Interviewer: The target is a DUF7041 domain-containing protein from Entelegynae: MEEVSEVKIPAFTPSDPSMWFTMLESTFEIAVPKPITTFRTKYNHCFVSLPSETAMSVRDIIISPEKTDPYAQLKSEIISRCGENKTQELLVGEQHLDR

The starting antibody Fv, with heavy (HC) and light (LC) chains each numbered sequentially, is: VH: QVQLKESGPGLVAPSQSLSITCTVSGFSLSYNFIHWVRQPPGKGLEWLGVIYVEGSTSYNSALMSRLSINRDNSKSQVFLKLNSLQTDDTAIYYCARRGKRPRGGLDYWGQGTLVTVSA VL: DIQMTQSPASLSASVGETVTITCRASENVYHGLAWYQHKQGKSPQLLVYNAKNLAEGVPSRFSGSGSGTQFSLKINSLQPEDFGSYYCQHLTYSSSTFGGGTKLEIK

The predicted pose of the binder on its target:
């Protein structure tokens, strides 16, 4: 029976997924009774913390994860697929202001 | 408007190193993967590698001992370096962005830069 | 490494014909396959991703199909601007391989 650390994961922040992952990983490091370090455990904590909309946007990864480091894949894909929305919204807003 | 542009040396001698810069605009390297692809004259496309949003990389296994990809997000630039050049490294080199849709392809490409490796 | 076998290597067809280009992966790549058009003097252009989804701006006469190890690109009602080379690409998170290419010449 693997020892399981207890964590309180911060709510996912769609506007800044990179910051959310920073907070998530800090939470893993200070987890009690010991830091969370295995890719599988990190992946599982990340997955269960995602809002339904975000989970659907990465469903292909969840169903068929990378064998070597599925957490790194999930992290990179969430940041890529979700994060630029803030930058895109600013660019679109600037064009709207020009009208 | 999404754009990528490669800038390379044109002509390079064998045994030297190749350095190519991909300058991007209209999107952020903090949120987009950049791939490198080359095409030798008269041959097909060859995938070289990728740099991820967190700065880690994966490479074509046949070239990984000679190849590195780095970036500077503040300058919107990605760098390709290929060491120990041989004449068969002559090719048009492209950088390209990976689309964000599930199993997305390379949706935006630079114009390419020809690098000739010749004594 | 996954090998991608693309056929035919070259193909001649008339305007208005329908052509099919095939790509075989050496192992299961699920739907992780893209198709590109590459005209001489230009950059490659994405046609299809996820095996069957048309990229933005690509005419509906193009279609992709297949999964696993067998994939096809179909071009209905061939137009003069469709002349050029076509490549399939397996693309996962950490690796990629292109097929050998198909040169399409219009008679």
């Amino acid at each position: 029976m693997e020892e399981v650390s207890e964590v309180k994961i911060p709510a996912f922040t769609p506007s800044d997924p990179s910051m959310w992952f920073t907070m998530l990983e800090s939470t893993f490091e200070i987890a009690v009774p010991k830091p969370i370090t295995t890719f599988r455990t990190k992946y599982n904590h990340c997955f269960v913390s995602l809002p339904s909309e975000t989970a659907m946007s990465v469903r292909d990864i969840i169903i068929s994860p990378e064998k070597t480091d599925p957490y790194a894949q999930l992290k990179s894909e969430i940041i890529s697929r979700c994060g630029e929305n803030k930058t895109q919204e600013l660019l679109v807003g600037e064009q709207h202001l020009d009208r | 408007q999404v754009q990528l542009k490669e800038s390379g040396p044109g002509l390079v001698a064998p045994s030297q190193s190749l350095s190519i810069t991909c300058t991007v605009s209209g999107f952020s390297l903090s949120y987009n993967f950049i791939h490198w692809v080359r095409q030798p004259p008269g041959k097909g496309l060859e995938w070289l590698g990728v740099i991820y949003v967190e700065g880690s990389t994966s490479y074509n296994s046949a070239l990984m001992s000679r190849l590195s990809i780095n970036r500077d997000n503040s300058k919107s630039q990605v760098f390709l370096k290929l060491n120990s050049l041989q004449t068969d490294d002559t090719a048009i080199y492209y950088c390209a962005r990976r689309g964000k849709r599930p199993r997305g392809g390379l949706d935006y490409w630079g114009q390419g830069t020809l690098v000739t490796v010749s004594a | 490494d996954i090998q991608m076998t693309q056929s035919p290597a070259s193909l001649s067809a008339s305007v208005g014909e329908t052509v099919t280009i095939t790509c075989r992966a050496s192992e299961n790549v699920y739907h992780g396959l893209a198709w590109y058009q590459h005209k001489q003097g230009k950059s490659p252009q994405l046609l299809v991703y996820n095996a069957k989804n048309l990229a933005e701006g690509v005419p509906s006469r193009f279609s992709g199909s297949g999964s696993g190890t067998q994939f096809s690109l179909k071009i209905n009602s061939l137009q003069p601007e469709d002349f050029g080379s076509y490549y399939c690409q397996h693309l996962t998170y950490s690796s990629s391989t292109f097929g050998g290419g198909t040169k399409l010449e219009i008679k």

Designer: The structures and binding effects are all computed, and none has been tested experimentally.

Interviewer: How would binding shift with HC Phe33 to His? The phenylalanine rests against target Ser76 and Glu77.

Designer: It would likely weaken sharply. No reliable bound arrangement emerges, perhaps because the smaller, more polar ring covers this helix less well.

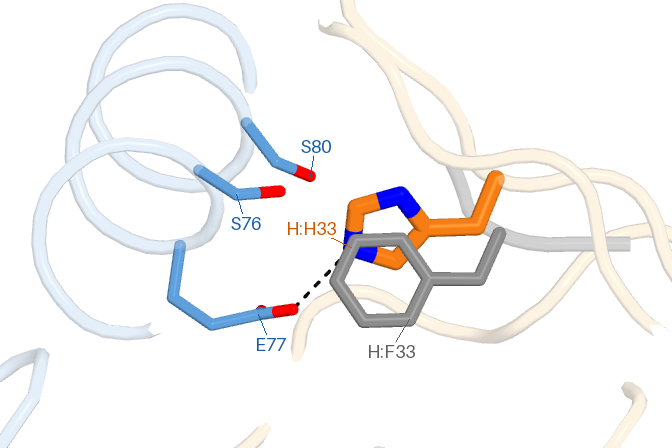
HC Phe33 to His near target Ser76, Glu77 and Ser80, with the old side chain gray, the new orange and target residues blue. Dashes in these pictures mark polar contacts in a single prediction; some don't hold up in repeat predictions, and the text doesn't count them.

Interviewer: Would skipping LC Thr92 to Ile, in CDR-L3, mean missing a better binder? The threonine has no consistent target contact.

Designer: No, predicted binding declines steeply. The model cannot place the antibody with confidence, and the contacts don't explain why.

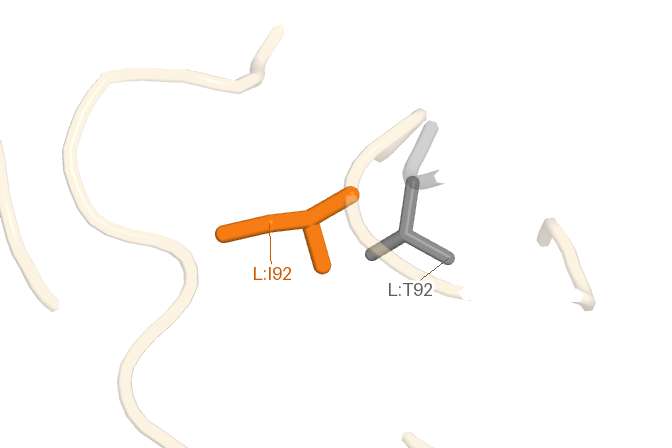
LC Thr92 to Ile, with no target residue close enough to draw.

Interviewer: Does binding rise after LC Tyr93 to Arg? The tyrosine lies against target Gln73, Ser76 and Glu77 and hydrogen-bonds to Ser76.

Designer: No, it is predicted to fall a long way, leaving no dependable pose. A flexible, charged chain probably cannot replace the ring's broad packing.

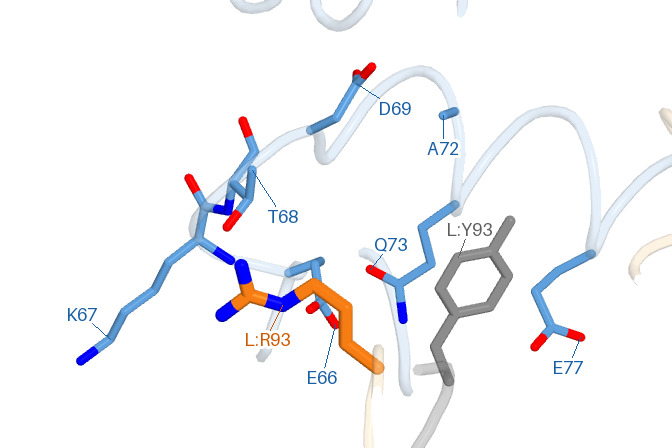
LC Tyr93 to Arg near target Glu66, Gln73 and Glu77.

Interviewer: Does HC Ser56 to Arg make the binder stick better? This CDR-H2 serine has no regular partner on the target.

Designer: Yes, modelled binding improves, and this design becomes the parent sequence. Arginine just grazes target Ala72. Its reach may help, though so light a contact explains little.

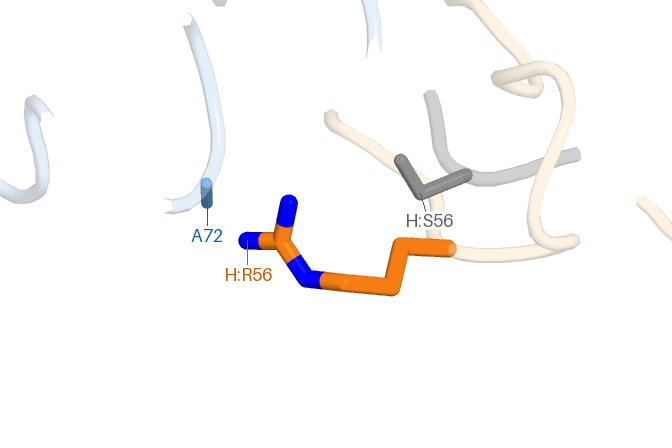
HC Ser56 to Arg beside target Ala72.

Interviewer: Does HC Arg103 to Tyr reduce the hold? This CDR-H3 arginine only brushes target Asp60 and Arg81.

Designer: No, the predicted hold becomes firmer, so the parent sequence takes this substitution too. Tyrosine packs against Asp60 and hydrogen-bonds to it through its own backbone. HC Pro102 gains contact with target Arg59, and LC Tyr30 with target Ile63, while LC Tyr93 loses a hydrogen bond to target Ala72. The ring seems to seat the loop more snugly.

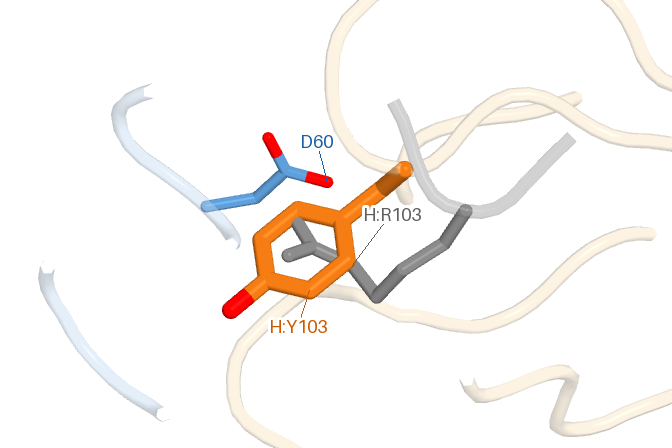
HC Arg103 to Tyr beside target Asp60.

Interviewer: On this parent sequence, how would LC Thr92 to Ile shift binding? The threonine still lacks a steady contact.

Designer: It would likely weaken. Isoleucine finds no lasting partner either. HC Arg56 and Lys100 each gain a contact, but LC Tyr93 comes away from target Gln73, Ser76 and Glu77, which may account for the decline.

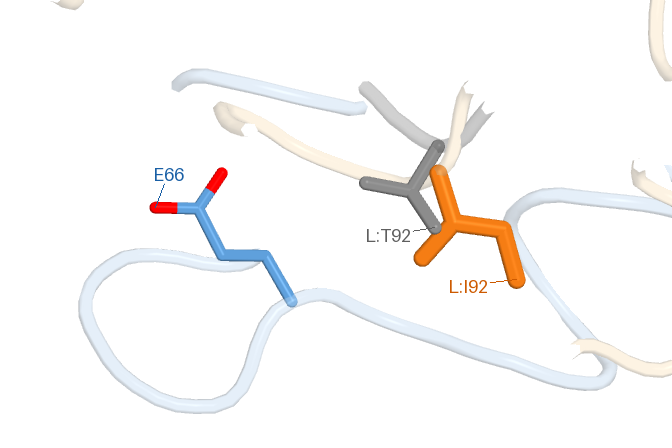
LC Thr92 to Ile near target Glu66.

Interviewer: LC Ser94 hydrogen-bonds to target Glu66. If I drop Ser94 to Arg, do I miss a better binder?

Designer: No, it is predicted to bind about the same, so serine stays. Arginine packs against Glu66 and forms a salt bridge, which on a target loop may be worth no more than the bond it replaces.

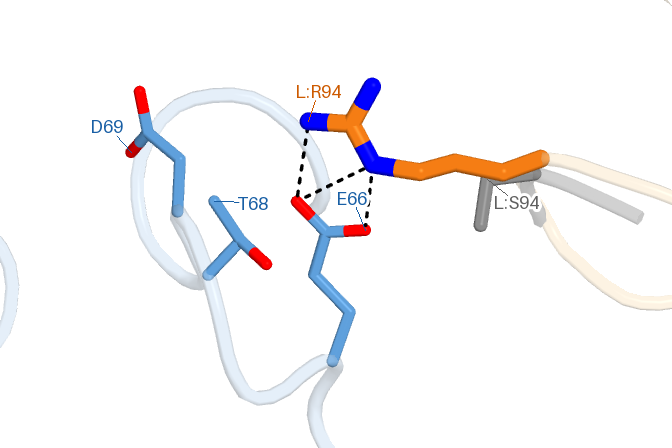
LC Ser94 to Arg near target Glu66, Thr68 and Asp69.

Interviewer: Determine whether binding rises after HC Tyr103 to Asp. The tyrosine has its packing and backbone bond with target Asp60.

Designer: No, computed binding falls heavily, with no trustworthy complex. Aspartate removes the ring and brings a negative charge toward Asp60, so repulsion is plausible.

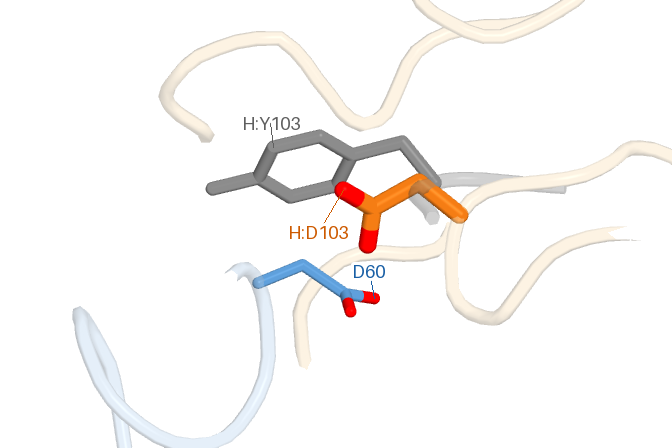
HC Tyr103 to Asp beside target Asp60.

Interviewer: Does HC Ser28 to Tyr improve binding? This CDR-H1 serine hydrogen-bonds to target Glu84 through its backbone.

Designer: No, predicted binding stays roughly where it was, and serine remains. Tyrosine makes the same backbone bond and adds nothing, suggesting the side chain matters little.

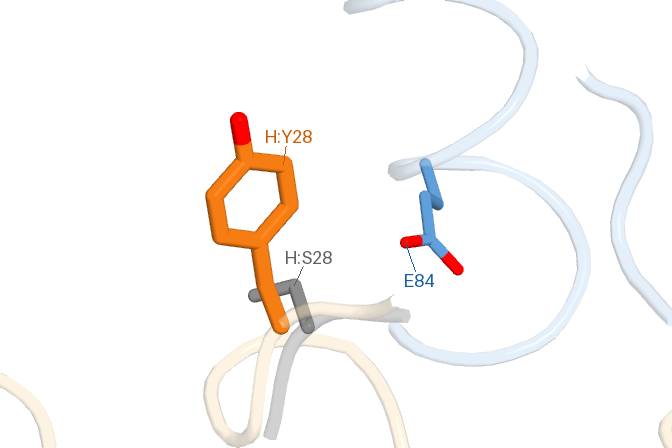
HC Ser28 to Tyr beside target Glu84.

Interviewer: Do HC Phe33 to His and LC Thr92 to Ile together loosen the hold? Phe33 now touches target Ser76, Glu77 and Ser80, while Thr92 has no stable contact.

Designer: No, the modelled hold tightens, and both join the parent sequence. His33 packs against Ser76 and Glu77 and hydrogen-bonds to Glu77, while Ile92 meets target Ser64. HC Arg56 gains packing and a hydrogen bond at target Ala72, and HC Tyr103 bonds to Ser64. Meanwhile, HC Arg98 loses its salt bridge to Glu77, and LC Tyr93 leaves target Gln73 and Ser76.

The interface appears to rearrange. Each substitution did poorly alone, although His33 was tried singly only in the starting antibody, so neither can take sole credit.

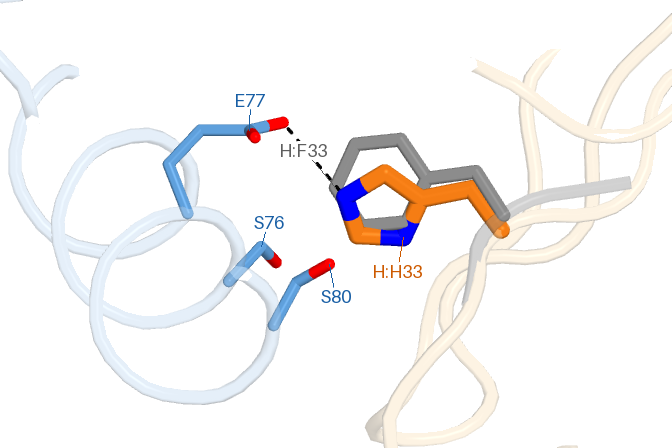
HC Phe33 to His near target Ser76, Glu77 and Ser80.

Interviewer: With LC Ile92 against target Ser64, what would Ile92 to Glu do to binding?

Designer: It would probably weaken it greatly. Glutamate keeps no steady contact, and although LC Tyr93 regains target Gln73, HC Arg56 loses Ala72 and Ser76. A charge in place of nonpolar packing may unsettle the new arrangement.

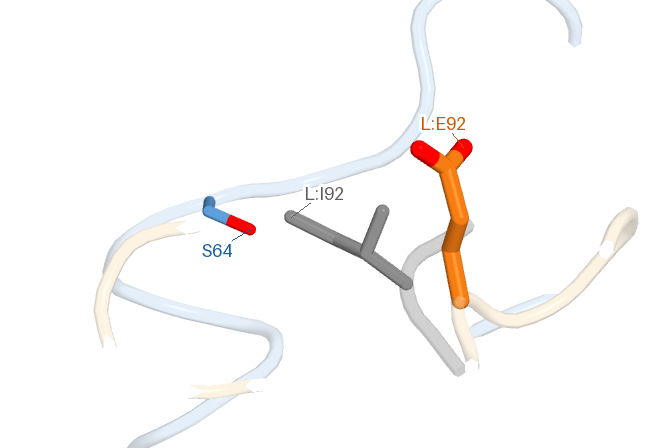
LC Ile92 to Glu near target Ser64.

Interviewer: Would dropping HC Tyr31 to His cost me a better binder? The tyrosine covers target Ile79, Gly83 and Glu84, and its backbone bonds to Ser80.

Designer: No, expected binding is about equal, and tyrosine stays. Histidine loses the Glu84 packing, and LC Tyr93 leaves target Ser64. The rest of position 31's contacts survive, which is apparently enough.

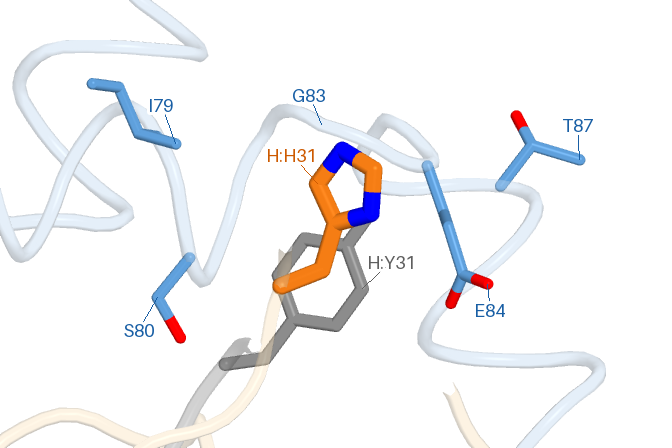
HC Tyr31 to His near target Ile79, Ser80, Gly83 and Glu84.

Interviewer: Does binding rise after HC Lys100 to Thr? The lysine packs against target Ser80 and Arg81, bonds to Ser80's backbone and forms a salt bridge with Glu84.

Designer: No, it is predicted to fall. Threonine keeps only the Arg81 contact, presumably lacking the reach and charge for the others. HC Tyr31 also loses target Ile79, HC Asn32 loses Glu84, and LC Tyr93 loses Ser64.

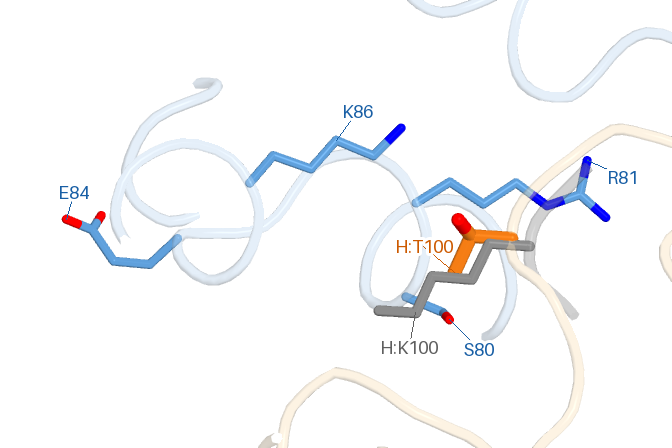
HC Lys100 to Thr near target Ser80, Arg81 and Glu84.

Interviewer: Does HC Arg56 to Asn help the binder stick? The arginine now packs against target Ala72 and hydrogen-bonds to its backbone and to Ser76.

Designer: No, it makes predicted binding much worse, and no convincing pose remains. Asparagine is probably too short to span both residues, a link this arrangement may depend on.

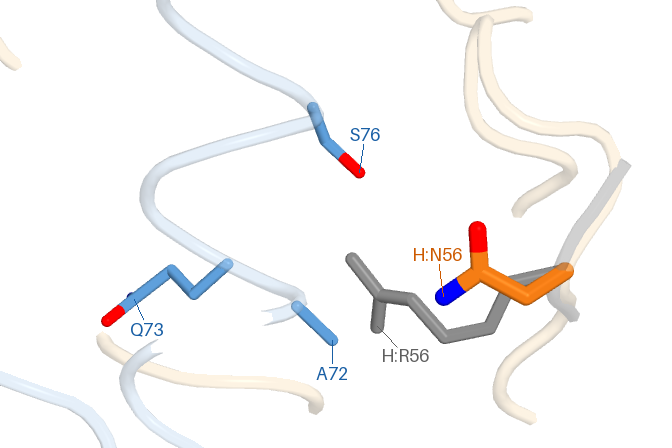
HC Arg56 to Asn near target Ala72, Gln73 and Ser76.

Interviewer: Does HC Glu54 to Gln reduce the hold? The glutamate hydrogen-bonds to target Ser76.

Designer: Yes, the computed hold is greatly reduced, and the placement becomes uncertain. Glutamine is similar in size and can still hydrogen-bond, so the negative charge may matter, possibly because target Lys75 is nearby.

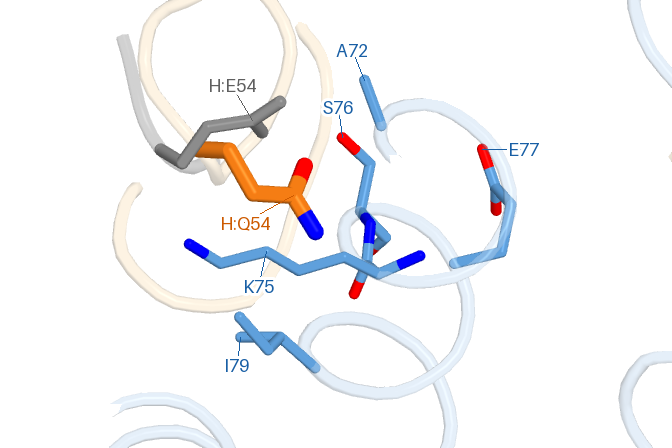
HC Glu54 to Gln near target Lys75 and Ser76.

Interviewer: How would binding shift with HC Tyr31 to Asn, given the tyrosine's packing on target Ile79, Gly83 and Glu84 and its backbone bond to Ser80?

Designer: It would probably not shift, so the parent sequence stands. Asparagine keeps that bond and packs against Ser80 instead, while HC Asn32 loses target Glu84 and LC Tyr93 loses Ser64. As with histidine, the backbone seems to count for more than the side chain.

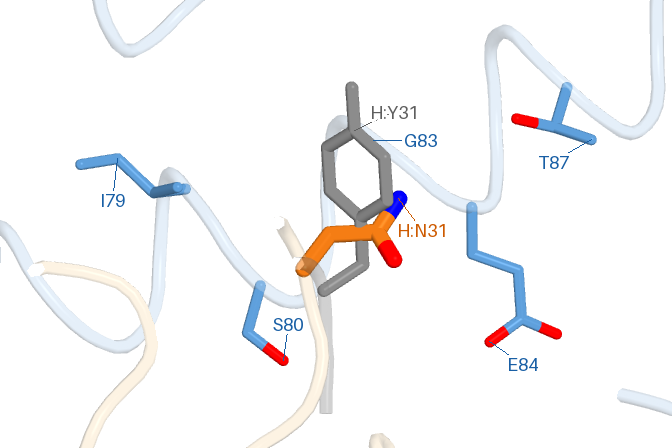
HC Tyr31 to Asn near target Ile79, Ser80, Gly83 and Glu84.

Interviewer: Would I miss a better binder by dropping HC Arg56 to Ser combined with HC Pro102 to Gly? Arg56 holds target Ala72 and Ser76, and Pro102 rests against Arg59 and Asp60.

Designer: No, predicted binding declines severely, without a credible complex. Serine likely falls short of arginine's partners, and glycine may loosen CDR-H3, but their effects cannot be separated.

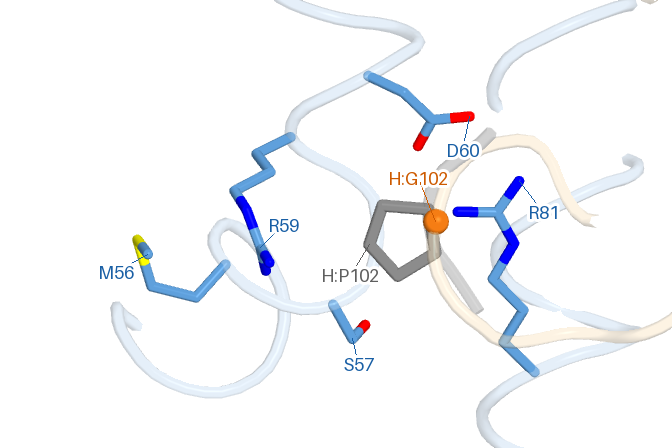
HC Pro102 to Gly near target Arg59, Asp60 and Arg81.

Interviewer: Which design is best overall?

Designer: The one carrying HC Phe33 to His, Ser56 to Arg and Arg103 to Tyr, plus LC Thr92 to Ile. It is predicted to bind far better than the start, with a confidently modelled interface. Its sequence is: VH: QVQLKESGPGLVAPSQSLSITCTVSGFSLSYNHIHWVRQPPGKGLEWLGVIYVEGRTSYNSALMSRLSINRDNSKSQVFLKLNSLQTDDTAIYYCARRGKRPYGGLDYWGQGTLVTVSA VL: DIQMTQSPASLSASVGETVTITCRASENVYHGLAWYQHKQGKSPQLLVYNAKNLAEGVPSRFSGSGSGTQFSLKINSLQPEDFGSYYCQHLIYSSSTFGGGTKLEIK

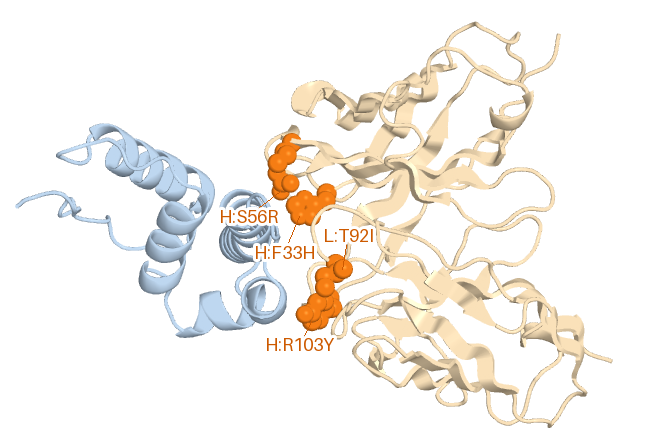
The final complex, with the target pale blue, the binder pale orange and side chains that differ from the start as orange spheres.

Interviewer: What does this target want from a binder?

Designer: Along the target's helical stretch from Ala72 to Glu84, the predictions favor long, basic side chains at HC positions 56 and 100, reaching Ala72 and Ser76, and Ser80 and Glu84, respectively. They favor acidic HC Glu54 at Ser76, and HC His33 at Glu77 when paired with LC Ile92 at Ser64. Near target Arg59 and Asp60, they favor an aromatic ring at HC 103, with Pro102 packed alongside. LC Tyr93, which ends up against the target's Ser64 to Lys67 loop, also seems worth keeping.

HC positions 28 and 31 and LC 94 tolerate the substitutions tried, without predicted gain. The models argue against shortening HC 56 or 100, neutralizing HC 54, putting arginine at LC 93, and placing acids at HC 103 or LC 92.